# Substitutions in a minibinder against ComFB

The target was the competence protein ComFB from Alicyclobacillus. Its site was a largely helical surface of charged, polar and hydrophobic side chains.

Target sequence: MPIVNVTEQLATQLLQDSEIYDLLKCKCEQCISDVLAMALNRLPARYVTTDTGRVFVNASYYLHPQLQSDIVTELTRSALQVSSHPHHAQQPKVADTP

Starting binder, 90 residues: SNGLRVSKRQFLRLNIALGKAEFDNPNFWNMSASEAIQVAARKVGEYLSEVEKRILKALYYLVKKEHRDSLPGRFLIREDKDNVELEFYV

A model of the two together, with the target as the first chain:
Amino acid sequence: MPIVNVTEQLATQLLQDSEIYDLLKCKCEQCISDVLAMALNRLPARYVTTDTGRVFVNASYYLHPQLQSDIVTELTRSALQVSSHPHHAQQPKVADTP
Amino acid sequence: SNGLRVSKRQFLRLNIALGKAEFDNPNFWNMSASEAIQVAARKVGEYLSEVEKRILKALYYLVKKEHRDSLPGRFLIREDKDNVELEFYV
């Protein structure tokens, strides 16, 4: 039976589906991962077991009314911080070399 | 009177505004609550209704770790198709 970190799933979803995404100057996979890691390290983990994971994730809003607000504020702060001081915010013209 | 209702989009923007305010102001949580809420309201970038101002105030105290347990009551966040409702209980 799988376990799921509800905080991580909600944070990932909110980052992709909200205006927080537009705060990022660089939207590469590494920058997105940096934002998620930074935010998740400041958020409490919430593990649940899932038989029907989609339904249970939606229900978490009703069980923990503070969770969405904490996630959004931490994601916002983290997105702004990564955008201001990215690990690799080089010029796009330099091109991507492996 | 205990239910405050706002669109999901505006609810998200109010939470983003708190994050922006905190990011731009290292002393954000040391300001007076009234001043901090006004600073956060400015980050929304548009006029706020009285309901939205009350929700922002509730969210300010929810996110402020020092005052989370001191809220006179708790509230539930409910979601429907397009809206979020904060229902306060004591």

All structures, and every gain, loss or lack of change described here, were computed rather than measured. Each design was made from, and compared with, the best design so far.

## Isoleucine in place of Phe23

Isoleucine in place of Phe23 reduced predicted binding. The ring, on the binder's first helix, had rested against target Arg77, Leu80 and Gln81. The variant could not be placed reliably, perhaps because a short, branched side chain could not cover that patch.

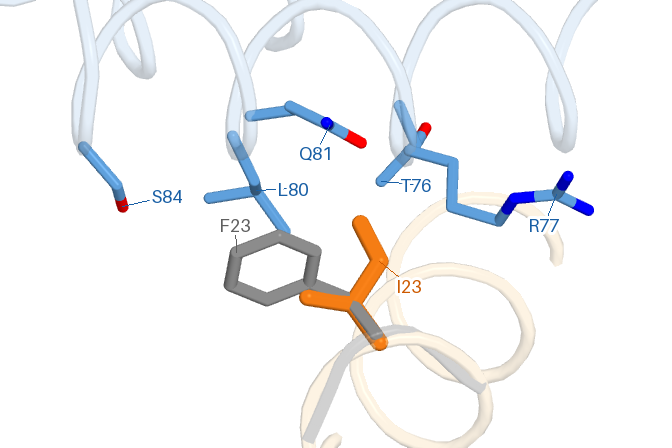
Isoleucine (orange) in place of Phe23 (gray), overlaid on the earlier pose, with target residues including Arg77, Leu80 and Gln81 in blue. Only one of the repeated predictions is pictured each time, with dashes for its possible hydrogen bonds; the discussion ignores those that don't recur across predictions.

## Asparagine in place of Phe11, leucine in place of Ile77

Predicted binding was essentially unchanged. Phe11, on the first helix, had only grazed target Gln68 and Ser69, and asparagine made no lasting contact. On the second strand, leucine preserved the hydrophobic contact with target Pro65. Neither substitution was kept.

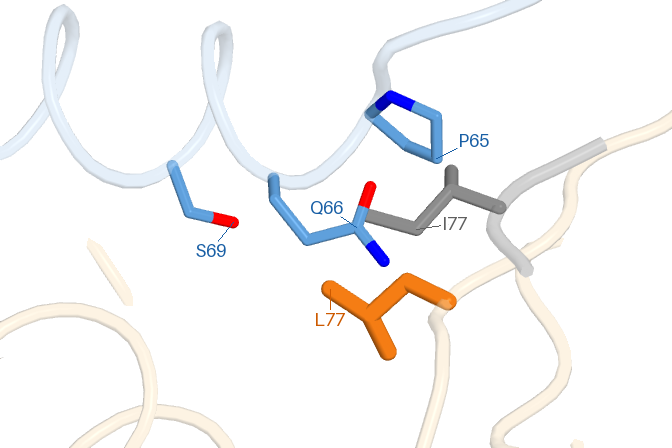
Leucine in place of Ile77, near target Pro65 and Gln66.

## Isoleucine in place of Arg13

This design was predicted to bind worse. Arg13, on the first helix, had lain against target Glu19 and formed a salt bridge with it. Isoleucine cannot pair with a carboxylate, which may explain why no dependable complex emerged.

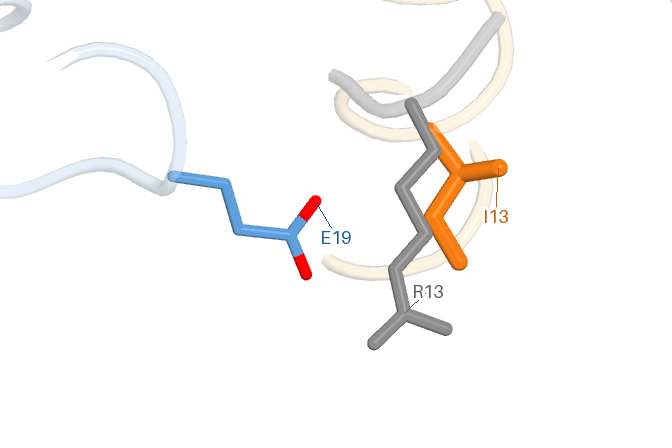
Isoleucine in place of Arg13, overlaid on the earlier pose beside target Glu19.

## Serine in place of Phe23

Serine brought a predicted loss and left the binder's position uncertain. Its small polar side chain probably could not replace the ring's packing against target Arg77, Leu80 and Gln81.

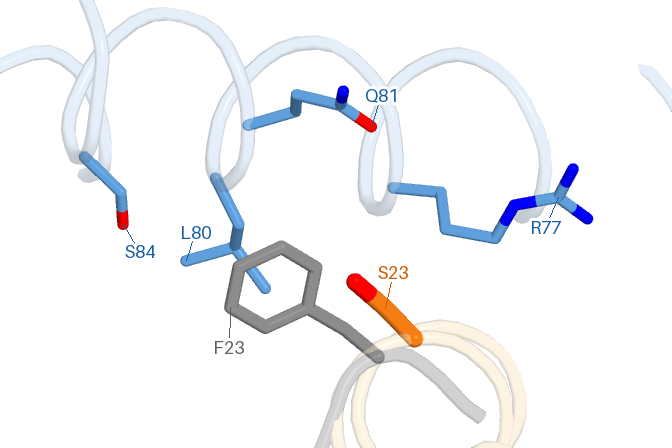
Serine in place of Phe23, overlaid on the earlier pose near target Arg77, Leu80 and Gln81.

## Methionine in place of Phe23

Predicted affinity decreased with methionine, again without a well-defined complex. Branched, small and flexible replacements had all fallen short, suggesting that the patch around target Leu80 preferred a broad aromatic ring.

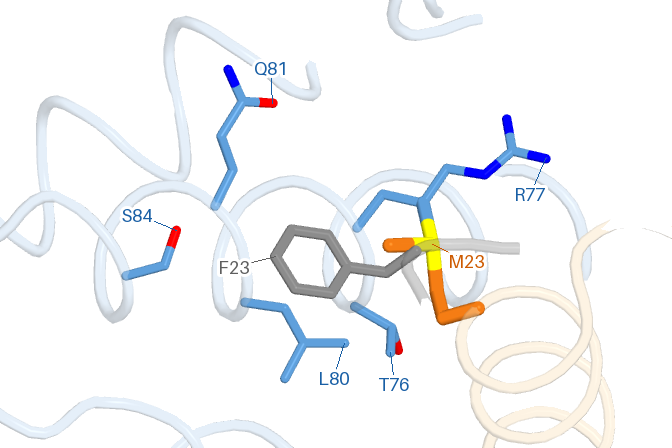
Methionine in place of Phe23, near target Arg77, Leu80 and Gln81.

## Leucine in place of Lys20, serine in place of Leu59

The modelled interface deteriorated, and the binder had no reliable placement. Lys20, on the first helix, had leaned on target Leu80, while Leu59, on the third, had brushed target Ser69. Either substitution could have been responsible.

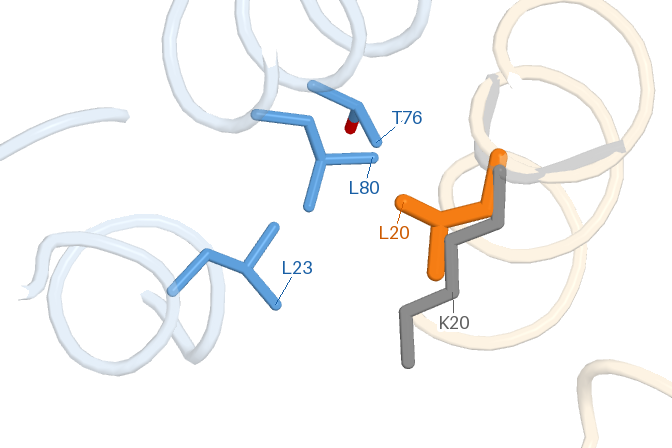
Leucine in place of Lys20, overlaid on the earlier pose near target Leu23, Thr76 and Leu80.

## Isoleucine in place of Val63

Predicted affinity stayed about level. The larger side chain on the third helix retained valine's contact with target Thr73 and also reached Ser69. The extra packing brought no evident benefit, and the substitution was dropped.

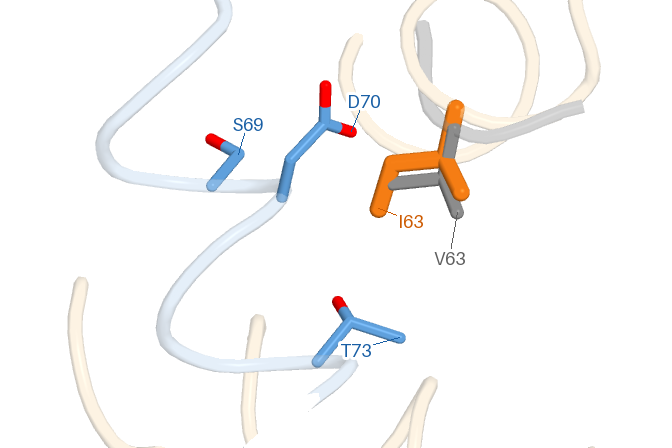
Isoleucine in place of Val63, near target Ser69, Asp70 and Thr73.

## Asparagine in place of Phe11, leucine in place of Lys20

This pair reduced predicted binding and gave no trustworthy pose. Asn11 had been tolerated earlier, whereas both designs with Leu20 fared worse. Suspicion therefore fell on the loss of Lys20, whose long chain may have reached target Leu80 more easily, although it was never changed alone.

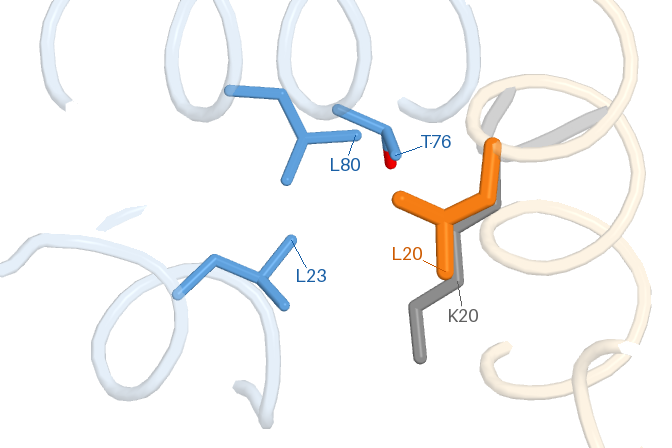
Leucine in place of Lys20, superimposed on the earlier pose beside target Leu23, Thr76 and Leu80.

## Arginine in place of Glu66, glutamine in place of Glu79

The design was predicted to bind better. Glu66, on the third helix, had made no stable contact, but arginine lay against target Asp70 and formed a salt bridge with Glu74, despite the like charge of target Arg42 nearby. On the second strand, Gln79 touched target Pro65, where glutamate had made a backbone hydrogen bond with target Tyr62. Binder Arg68 lost its salt bridge to target Asp70.

A more positive binder plausibly suited this acidic patch, though the substitutions were not separated. Both were carried forward.

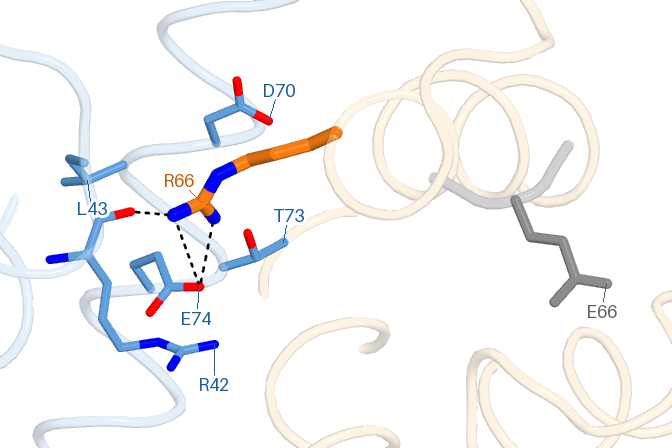
Arginine in place of Glu66, with the old binder overlaid on the new pose, near target Arg42, Asp70 and Glu74.

## Histidine in place of Asn15, glutamine in place of Gly19, valine in place of Leu62

Together these gave a predicted loss. On the first helix, His15 still touched target Ser69 and Val72, but the hydrogen bond moved from Ser69 to Thr73. Gln19 pressed against target Thr73 and Thr76, which glycine had scarcely met. On the third helix, Val62 gave up leucine's contact with target Gln66, and binder Val63 left target Thr73.

Added bulk may have shifted the helices. New polar links, from binder Glu22 to target Arg77 and binder Gln79 to target Gln68, did not compensate.

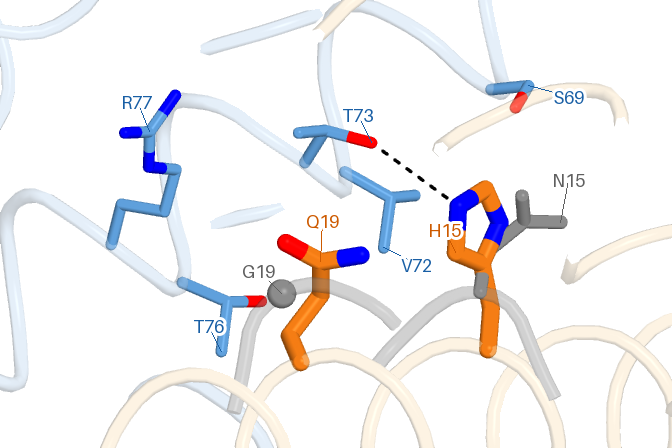
Histidine in place of Asn15 and glutamine in place of Gly19, near target Ser69, Val72, Thr73 and Thr76.

## Glutamine in place of Phe11, valine in place of Leu62

Predicted affinity decreased. In the best design so far, Phe11 rested on target Pro65, whereas glutamine only skimmed Gln68 and Ser69. Val62 stayed against target Gln66 and added a backbone hydrogen bond, while binder Leu12 and Asn15 also gained contacts. These mixed changes did not clearly explain the result.

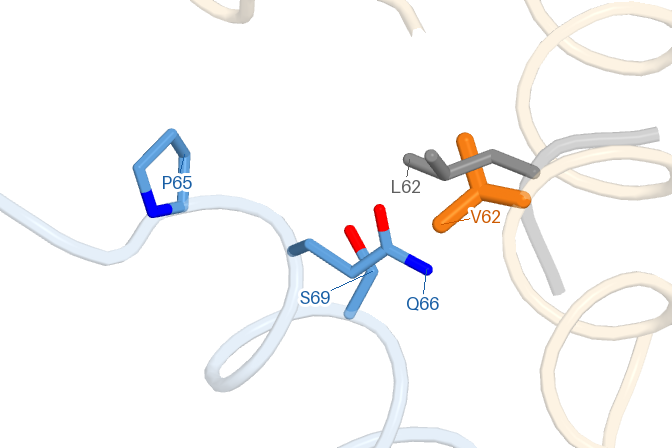
Valine in place of Leu62, near target Pro65, Gln66 and Ser69.

## Tyrosine in place of Phe23, alanine in place of Leu62, lysine in place of Val63

This combination produced a large predicted gain. Tyr23 kept a ring against target Leu80 and Gln81, leaving Arg77 but forming a hydrogen bond with Ser84. Lys63 retained the contact with target Thr73 and added hydrogen bonds to the side chain and backbone of Ser69, plus a salt bridge to Asp70. Ala62 no longer reached target Gln66.

Elsewhere, binder Phe11, Asn15 and Lys20 gained contacts with target Ser69, Thr73 and Leu80, respectively, while binder Arg66 lost its packing against target Glu74. Tyrosine and lysine each added a polar tip to a body that could still pack, a plausible benefit, but no substitution was isolated. All three were kept.

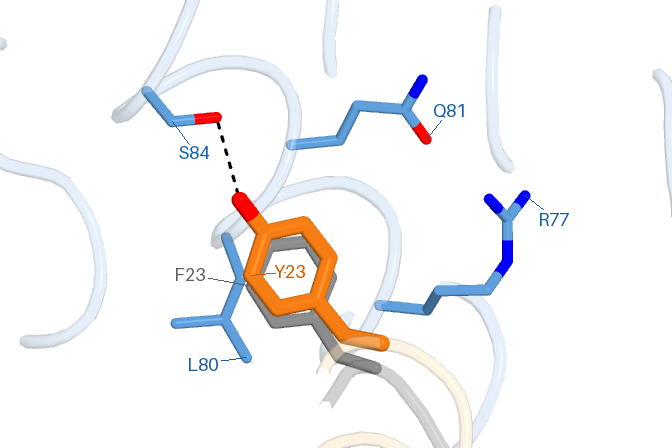
Tyrosine in place of Phe23, near target Leu80, Gln81 and Ser84.

## Threonine in place of Asn15, histidine in place of Tyr23, glutamate in place of Pro72

Predicted binding was sharply reduced, with no convincing complex. Threonine may have disturbed asparagine's fit against target Ser69, Val72 and Thr73, and the smaller histidine may not have spanned target Leu80 to Ser84. Pro72 had made no persistent contact but could have shaped its binder loop.

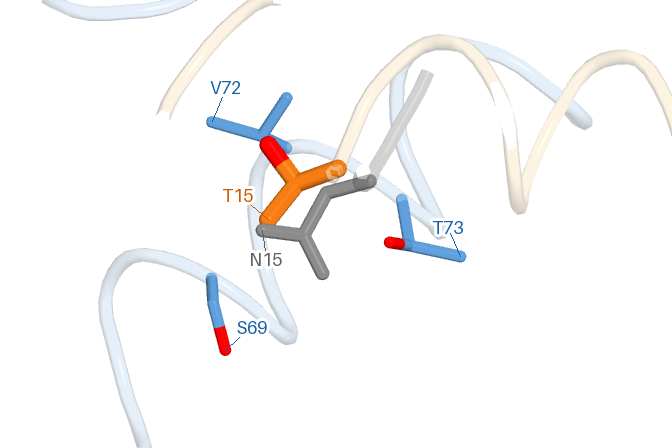
Threonine in place of Asn15, near target Ser69, Val72 and Thr73.

## Glutamate in place of Leu18, methionine in place of Glu22

The design was predicted to bind about equally well. On the first helix, Glu18 met target Thr73 more fully than leucine had. Met22 removed a like charge near target Glu74, but gave up a salt bridge to Arg42 and most contact with Arg77. Binder Lys63 and Arg66 also lost salt bridges, to target Asp70 and Glu74, respectively. The effects may have cancelled, and neither substitution was retained.

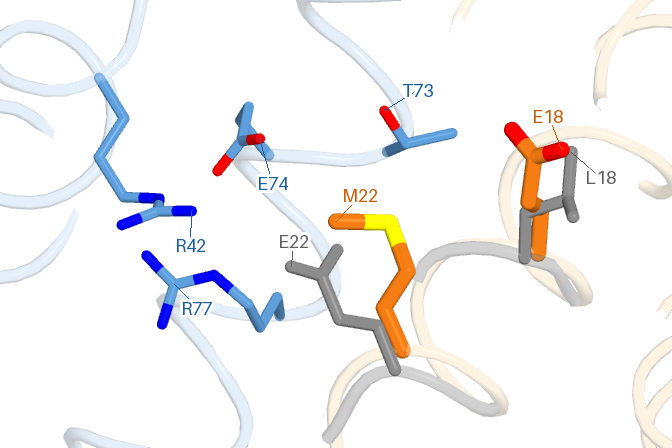
Glutamate in place of Leu18 and methionine in place of Glu22, near target Arg42, Thr73, Glu74 and Arg77.

## Leucine in place of Tyr61

Predicted binding improved, and the substitution was carried forward. Neither residue at this third-helix position made steady contact with the target, so the contacts did not explain the result. Better packing within the binder was one possibility.

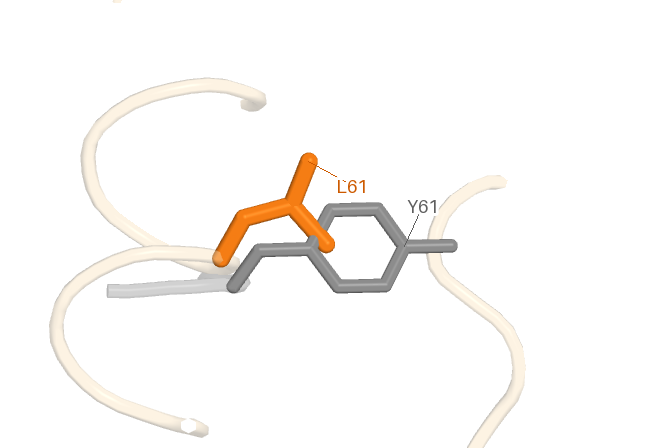
Leucine in place of Tyr61, with no target residue close enough to be drawn.

## Valine in place of Arg9

The modelled interface deteriorated with valine. Arg9, on the first helix, had formed salt bridges with target Asp17 and Glu19, while the short, uncharged replacement engaged neither. Binder Arg13 also stopped packing against target Glu19, suggesting that the arginines worked together on this acidic patch.

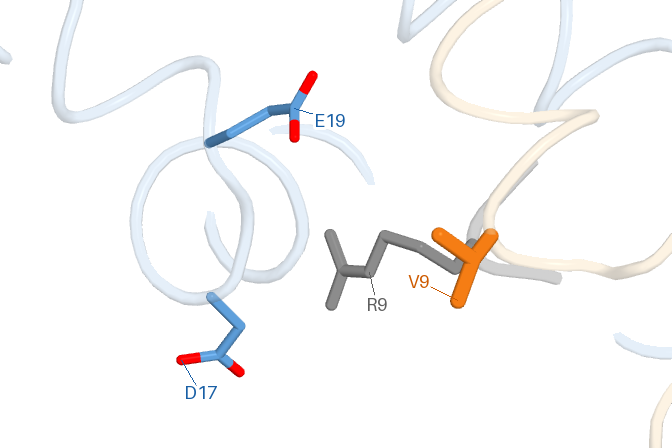
Valine in place of Arg9, near target Asp17 and Glu19.

## Isoleucine in place of Asn15, valine in place of Lys63, glutamate in place of Arg66

Predicted affinity decreased greatly, and the binder could not be positioned with confidence. Ile15 and Val63 lacked the polar groups that had bonded to target Ser69 and, for lysine, Asp70. Glu66 put a negative charge where arginine had paired with target Asp70 and Glu74. The combined loss of this network was the likely cause.

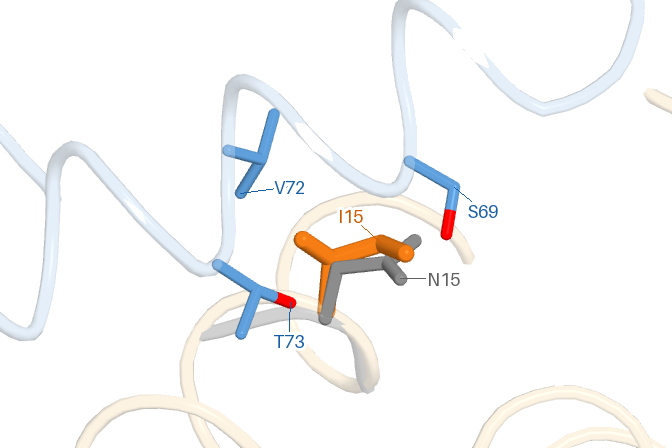
Isoleucine in place of Asn15, overlaid on the earlier pose near target Ser69, Val72 and Thr73.

## The resulting design and the target's preferences

The best design overall carried Tyr23, Leu61, Ala62, Lys63, Arg66 and Gln79. It was predicted to bind far better than the start, with a confidently modelled interface.

Final sequence: SNGLRVSKRQFLRLNIALGKAEYDNPNFWNMSASEAIQVAARKVGEYLSEVEKRILKALYLAKKKRHRDSLPGRFLIRQDKDNVELEFYV

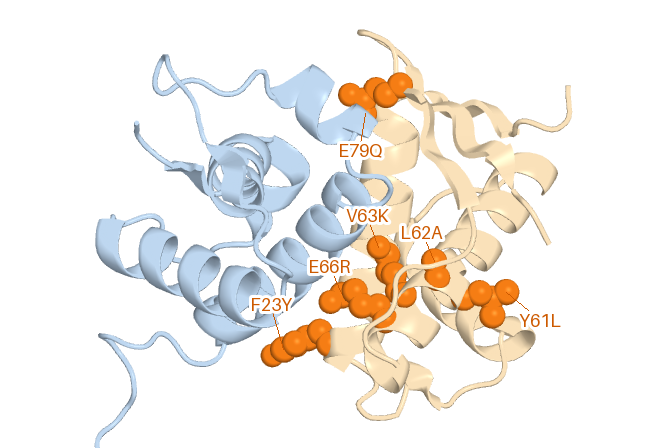
The whole final complex, with the target pale blue, the binder pale orange and side chains that differ from the start as orange spheres.

The predictions favored long, positive side chains facing the target's acidic patches: binder Arg9 and Arg13 at target Asp17 and Glu19, and binder Lys63 and Arg66 at target Asp70 and Glu74. They also favored phenylalanine or tyrosine at binder position 23, over target Leu80 and Gln81, with tyrosine reaching Ser84. Binder Asn15 against target Ser69, and binder Lys20 against target Leu80, appeared worth keeping, although their support, like that for Lys63 and Arg66, came from combined substitutions. Away from the contacts, leucine was preferred to tyrosine at binder position 61.

The predictions argued against hydrophobic replacements for binder Arg9 or Arg13 and against non-aromatic residues at position 23. More tentatively, they disfavored leucine at position 20, bulkier or branched residues at position 15, and a negative charge at position 66.